User: The target is a crAss001_48 related protein from Streptococcus equi, possibly one domain of it: MMFKKRIKDGKNHAIITGGAGYKTEDNKMKPHQKRFVEEYRQLTQRLSKLDKMLKKYAQGTLGFEPDCPIRLLQEQRRVMSEYVDILEARAKFEGVDLE

The starting binder is this nanobody: EVQLVESGGGLVQAGGSLRLFCAASGFTLSDYLAAWLRQAPGKRREWVALILRSGSPIYADSVKDRFTISRDNAKNTVSLQMNSLKPEDTAIYFCARDDRSNSLLWGQGTQVTVSS

Predicted starting complex, target first:
Amino acid sequence: MMFKKRIKDGKNHAIITGGAGYKTEDNKMKPHQKRFVEEYRQLTQRLSKLDKMLKKYAQGTLGFEPDCPIRLLQEQRRVMSEYVDILEARAKFEGVDLE
Amino acid sequence: EVQLVESGGGLVQAGGSLRLFCAASGFTLSDYLAAWLRQAPGKRREWVALILRSGSPIYADSVKDRFTISRDNAKNTVSLQMNSLKPEDTAIYFCARDDRSNSLLWGQGTQVTVSS
Repeated sequence: MMFKKRIKDGKNHAIITGGAGYKTEDNKMKPHQKRFVEEYRQLTQRLSKLDKMLKKYAQGTLGFEPDCPIRLLQEQRRVMSEYVDILEARAKFEGVDLE
Repeated sequence: EVQLVESGGGLVQAGGSLRLFCAASGFTLSDYLAAWLRQAPGKRREWVALILRSGSPIYADSVKDRFTISRDNAKNTVSLQMNSLKPEDTAIYFCARDDRSNSLLWGQGTQVTVSS
């Protein structure tokens, strides 16, 4: 993995060049990169839904009682959040645009 | 204005230790992936250590077990403890955070020189 120096807005920026700039420039992704982006999208959507449900539970506004202990769902949220962080870090190294 | 400022560099003998600091201003550092990079003379900039938003650290093989990245959320800083330093660790060290798209924002850097 290589970094190129770039001056942006009068500040130092690095472009991660381990294939990233090339892929970004021609806007093509390999099949495994497309699957990676889709995995990230699905994970973030599921995490958002879980987070919303847990917030309603904490506020007493959830319209049902979860079938499993709430602490287990809270741990699931923690694990999913860590996975999101890892995928975002991988995207930087692999040159995949998640935006 | 968004800024990262590195400090703590200097001259040290092989086997010695240094602690680098990175102060962030204009944003909350813990909302981002943060990293330490380094660039030796005549070489490309390379990744050294990464800290996830959760606080979990990840290290390059060349520094694992010798370097420790940590974050102080109250001070809005990230630091790099460098132990058992070797001459090949001589470089300018940069603190970085992710910048949107496929780039990083980094500071001016701090020089670390390890003499044998």

How does it sit on the target?

Model: It has no reliably predicted placement. All structures and outcomes here are computed, so read each effect on binding as a prediction rather than a measurement. Residues are numbered sequentially, without an antibody scheme. Each candidate is compared with the best design so far, called the reference.

User: What do the binder mutations Leu50Lys, Asp98Glu and Leu105Ala do?

Model: Predicted affinity is lower. They add a charge in the CDR2 loop, and lengthen an acid and trim a leucine in CDR3. Neither design docks convincingly, so contacts cannot explain the drop.

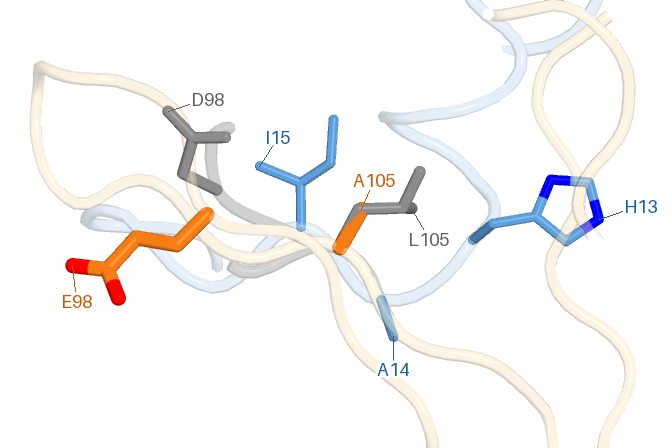
Leu105Ala and Asp98Glu with target His13, Ala14 and Ile15, showing old side chains in gray, new ones in orange and target residues in blue. These views use one predicted model apiece and draw its polar contacts as dashes; a bond that most other predictions lack is treated as absent in the text.

User: What about Arg53Asp, Ser103Asp and Leu104Tyr?

Model: This candidate scores below the reference. CDR2 and CDR3 become more acidic and CDR3 gains an aromatic ring, but the placement stays uncertain.

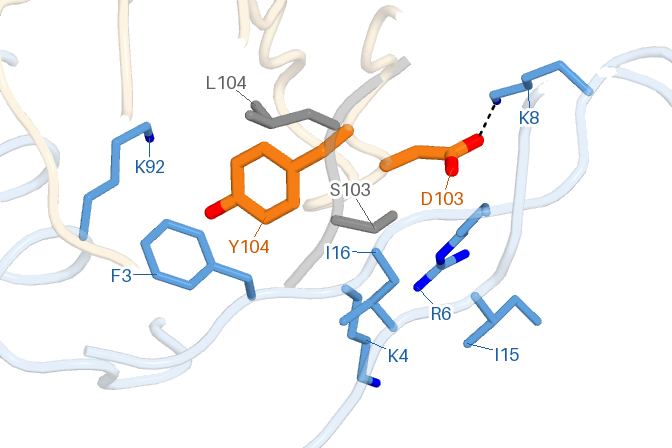
Leu104Tyr and Ser103Asp with target Phe3, Arg6, Ile15 and Ile16.

User: And Arg53Lys with Ser103Glu?

Model: The calculation disfavors the pair. CDR2 keeps its positive charge while CDR3 gains an acid, again without a dependable interface to interpret.

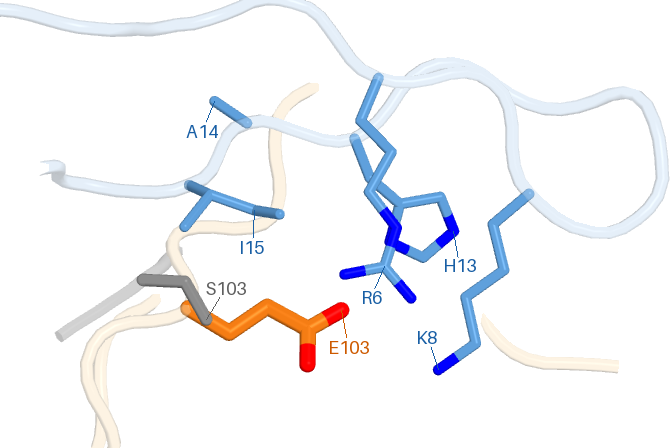
Ser103Glu with target Arg6, Lys8 and His13.

User: How do Ser56Asp and Leu104Val fare?

Model: They are expected to hurt. An acid in CDR2 and a smaller, branched side chain in CDR3 leave the docking unresolved. The starting design remains the reference.

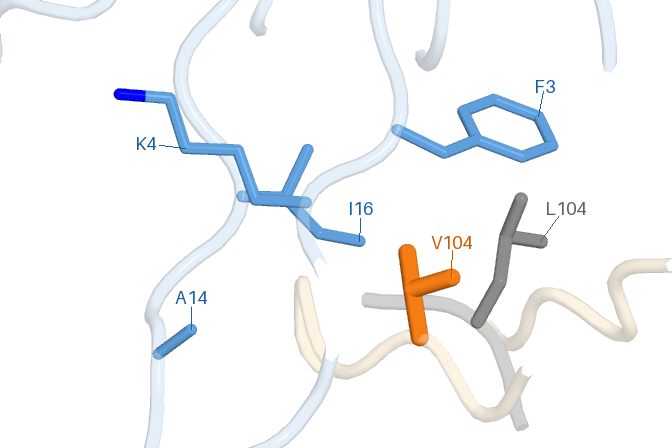
Leu104Val with target Phe3, Ala14 and Ile16.

User: What happens with Asp99Ala, Asn102Ile and Ser103Tyr?

Model: Predicted affinity is higher, and all three CDR3 mutations carry forward. The binder now has a defined position. Its Ala99 and Tyr103 form backbone hydrogen bonds with target Lys92, and Tyr103 also rests against target Lys4 and Ile15. Binder Ile102 nestles among target Ile15, Gly95, Val96 and Asp97. A less polar loop plausibly suits this partly hydrophobic surface, though no single mutation can take the credit.

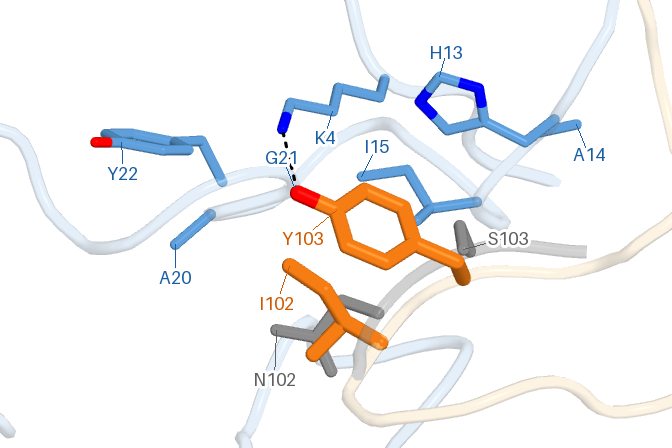
Asn102Ile and Ser103Tyr with target Lys4, His13 and Ile15.

User: What about Leu50Met, Arg100Glu and Ile102Gly?

Model: They are predicted to weaken binding greatly, and the placement becomes unreliable. In the reference, binder Leu50 touches target Phe93, and binder Arg100 forms a salt bridge with target Glu99. Reversing that charge probably brings repulsion, while glycine removes the isoleucine's packing surface and may loosen CDR3.

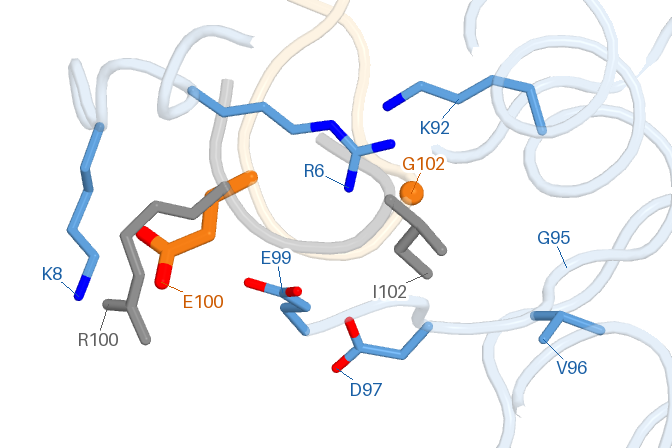
Ile102Gly and Arg100Glu with target Val96, Asp97 and Glu99.

User: And Asp98Lys, Ile102Leu and Leu104Pro?

Model: This candidate scores far below the reference, with no trustworthy docking. Binder Asp98 lies near the like charge of target Glu88 but pairs with target Lys92, so lysine may trade one repulsion for another. Proline replaces a leucine that contacts target Ile16 and could distort the loop, while binder position 102 changes shape.

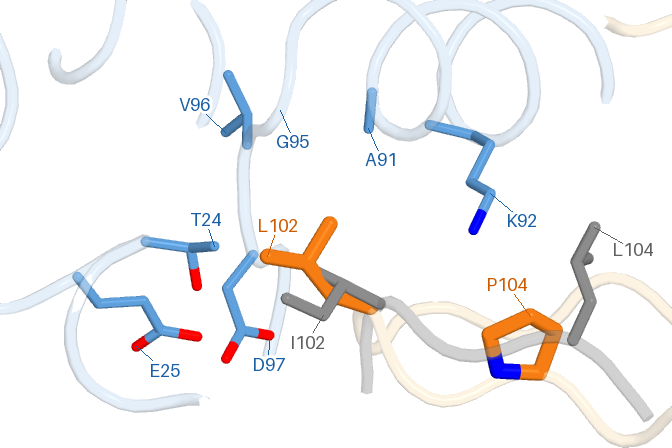
Ile102Leu and Leu104Pro with target Lys92, Gly95, Val96 and Asp97.

User: What do Leu33Met and Ser101Lys do?

Model: They are expected to help, and both join the reference. In CDR1, Met33 keeps the leucine's contact with target Ala89. In CDR3, Lys101 retains backbone hydrogen bonds with target Lys92 and Glu99, and lies against target Asp97, where serine makes a hydrogen bond. The binder shifts, and its Ile102 loses touch with that aspartate. A positive charge may suit this acidic stretch, although lysine forms no salt bridge in this model.

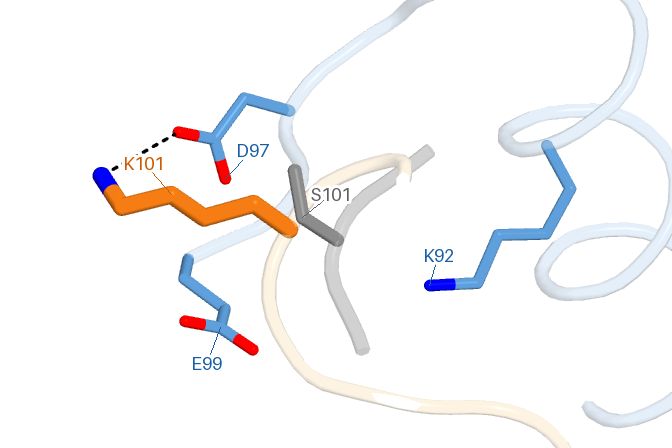
Ser101Lys with target Lys92, Asp97 and Glu99.

User: How about Asp98Tyr, Ala99Val and Leu104Asn?

Model: Predicted affinity is lower. Binder Tyr98 lies along target Glu88, Ala89 and Lys92 and hydrogen-bonds to the Glu88 backbone, but gives up the salt bridge to Lys92. Binder Val99 loses alanine's backbone bond, and neither it nor Asn104 holds a steady contact. The binder moves, gaining contacts with target Asp85 but losing its Arg53 salt bridge to target Glu88 and its Leu50 contact with target Phe93. The losses seem to outweigh the gains.

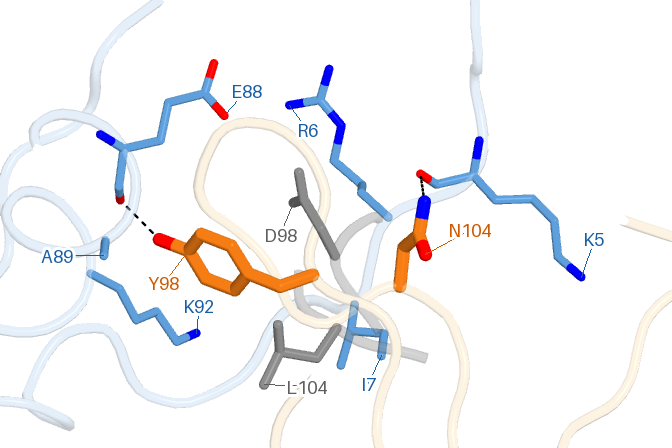
Asp98Tyr and Leu104Asn with target Ile7, Glu88, Ala89 and Lys92.

User: What about Leu52Val, Lys101Thr and Tyr103Asp?

Model: The calculation strongly disfavors them and finds no clear binding position. Valine shortens a CDR2 side chain that reaches target Asp85. In CDR3, both replaced residues make backbone bonds with target Lys92. Losing a positive charge and swapping a ring for an acid may fit poorly near target Asp97 and Glu99.

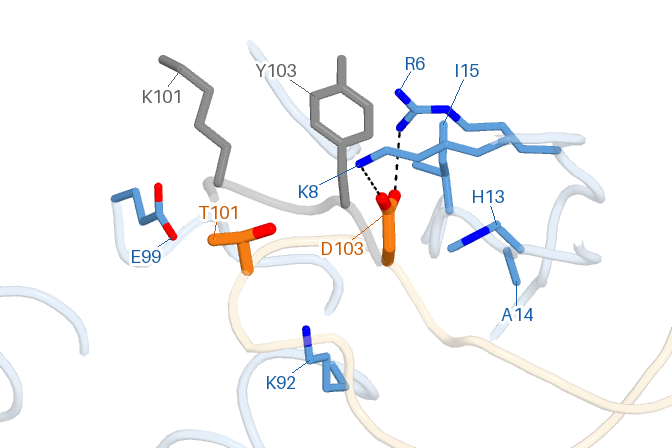
Tyr103Asp and Lys101Thr with target His13, Lys92 and Glu99.

User: And Met33Gln, Ser54Arg and Ala99Asp?

Model: Predicted affinity is much lower, and the interface is no longer well defined. The replaced residues respectively touch target Ala89, hydrogen-bond to target Glu82 and make a backbone bond with target Lys92. Greater polarity beside the target alanine or the restored CDR3 acid could be responsible, but neither is separated from the bulky arginine.

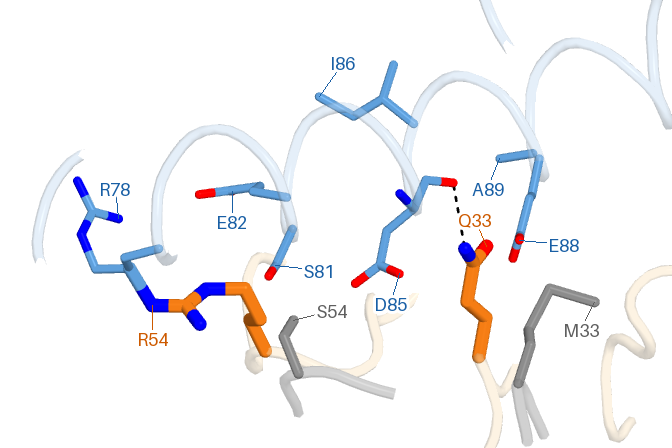
Ser54Arg and Met33Gln with target Glu82, Asp85 and Ala89.

User: What if Ser54Arg comes with Lys101Thr and Tyr103Phe?

Model: That combination scores below the reference. Binder Arg54 exchanges serine's bond to target Glu82 for hydrogen bonds with target Ser81 and Asp85 and a salt bridge to the latter. As the binder shifts, its Phe103 meets target Ile15 and Thr17, and its Leu105 meets target His13. Binder Thr101 lacks lysine's backbone bond to target Glu99. With so much gained, the contacts do not readily explain the result.

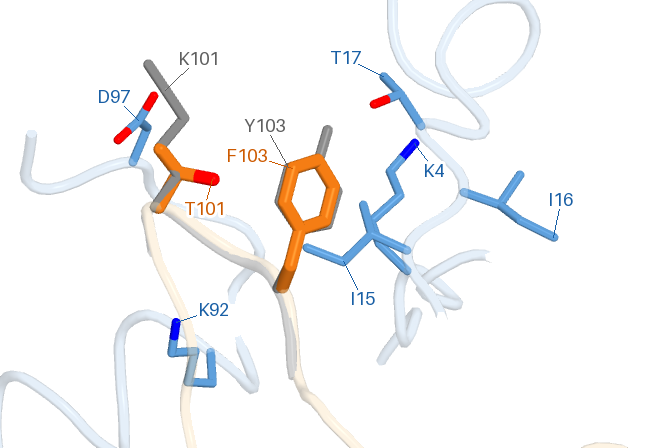
Tyr103Phe and Lys101Thr with target Ile15, Thr17, Lys92 and Asp97.

User: How do Leu50Gln, Arg100Lys and Leu104Met fare?

Model: They are predicted to strengthen binding, making this the new reference. Where binder Leu104 only grazes target Ile7, Met104 lies against target Lys92 and forms a backbone-to-backbone hydrogen bond with target Ala14. Binder Lys100 trades arginine's salt bridge for a backbone bond with target Glu88 and contacts with target Glu88, Leu98 and Glu99. Binder Gln50 leaves target Phe93 and just brushes Ala89.

The binder also repositions. Its Met33 reaches target Asp85 and Glu88, its Arg44 meets target Met2, and its Asp98 escapes the like charge of target Glu88, although its Lys101 loses some contacts. The benefit may come from this overall refitting.

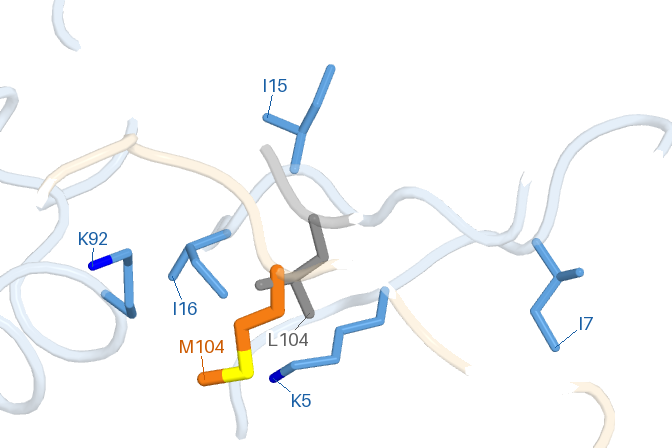
Leu104Met with target Ile7, Ile15, Ile16 and Lys92.

User: What about Ala99Thr and Lys100Arg?

Model: The pair is expected to hurt. Binder Thr99 keeps the backbone bond with target Lys92, but binder Arg100 loses the one with target Glu88, along with the contact to target Leu98. Added CDR3 packing against target Ile15 and Ile16 apparently does not compensate.

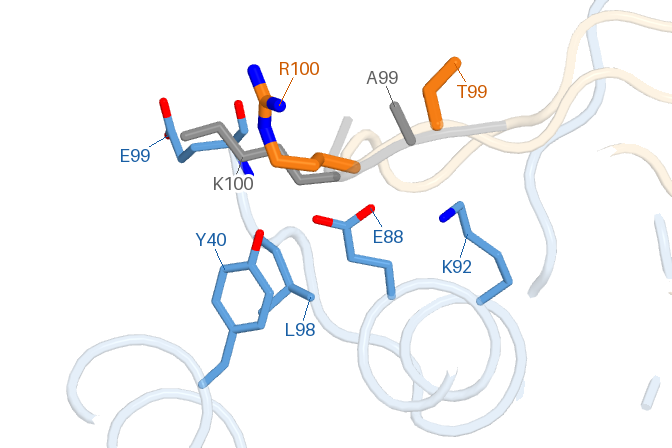
Lys100Arg and Ala99Thr with target Glu88, Lys92, Leu98 and Glu99.

User: And Leu52Ile, Ile102Val and Tyr103Trp?

Model: This candidate scores far below the reference and cannot be placed reliably. In the reference, binder Leu52 rests on target Glu82 and Asp85, binder Ile102 on target Asp97, and binder Tyr103 on target His13. Each mutation preserves chemical class, which suggests that size or branching matters at one or more of these sites.

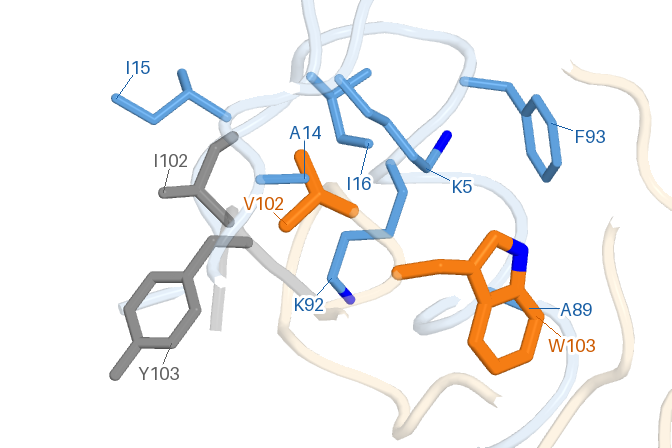
Tyr103Trp and Ile102Val with target Ala14, Ile15, Lys92 and Phe93.

User: What do Ala99His, Lys100Arg and Tyr103Trp do?

Model: They are predicted to weaken binding sharply. Binder His99 only skims target Lys92, losing the backbone bond. Binder Arg100 moves its backbone bond from target Glu88 to Lys92, and binder Trp103 leaves target His13 for that same lysine. The accompanying shift separates binder Arg44, Met104 and Trp106 from target Met2, Lys92 and His13, respectively. The larger side chains may crowd CDR3 out of position.

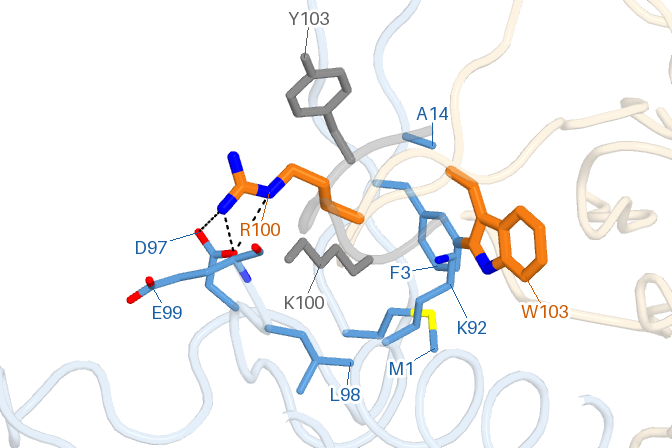
Lys100Arg and Tyr103Trp with target Ala14, Lys92 and Glu99.

User: Which design is best overall?

Model: It carries Leu33Met, Leu50Gln, Asp99Ala, Arg100Lys, Ser101Lys, Asn102Ile, Ser103Tyr and Leu104Met. Its predicted affinity is far higher than the starting design's, though confidence in the modeled interface is moderate. Its sequence is: EVQLVESGGGLVQAGGSLRLFCAASGFTLSDYMAAWLRQAPGKRREWVAQILRSGSPIYADSVKDRFTISRDNAKNTVSLQMNSLKPEDTAIYFCARDAKKIYMLWGQGTQVTVSS

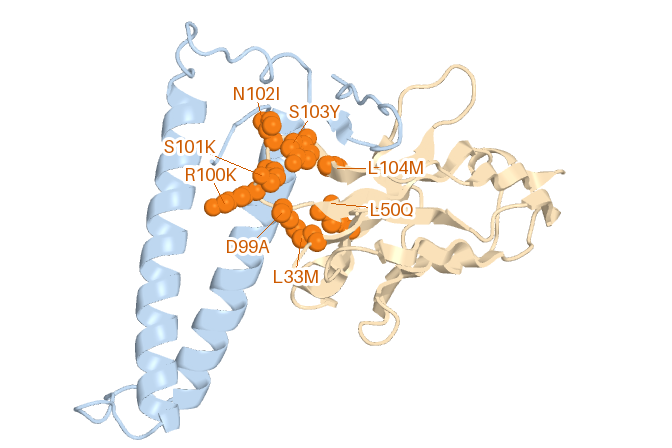
The whole final complex, with the target pale blue, the binder pale orange and side chains that differ from the start as orange spheres.

User: What does this target want from a binder?

Model: The predictions favor a CDR3 that surrounds target Lys92, with a salt bridge from binder Asp98, backbone bonds from a small Ala99 and from Lys101, and packing from a flexible Met104. Binder lysines at 100 and 101 suit target Glu88 and Glu99, with Lys101 forming a salt bridge to the latter in the final model. Binder Ile102 and Tyr103 supply branched and aromatic surfaces against target Asp97 and His13.

Along the target's acidic helix, the favored design pairs binder Arg53 with target Asp85 and Glu88, and binder Ser54 and Ser56 with target Glu82. Binder Met33 and Leu52 add nonpolar packing. In the framework, Leu37, Trp47 and Trp106 cover target Phe3, Phe93 and the region around His13.

The predictions disfavor combinations that put acids at binder positions 99, 100 or 103, remove the acid at 98, enlarge Ala99, replace Ile102, or introduce tryptophan at 103 or proline at 104. Because the mutations come in groups, each single-position preference remains an inference.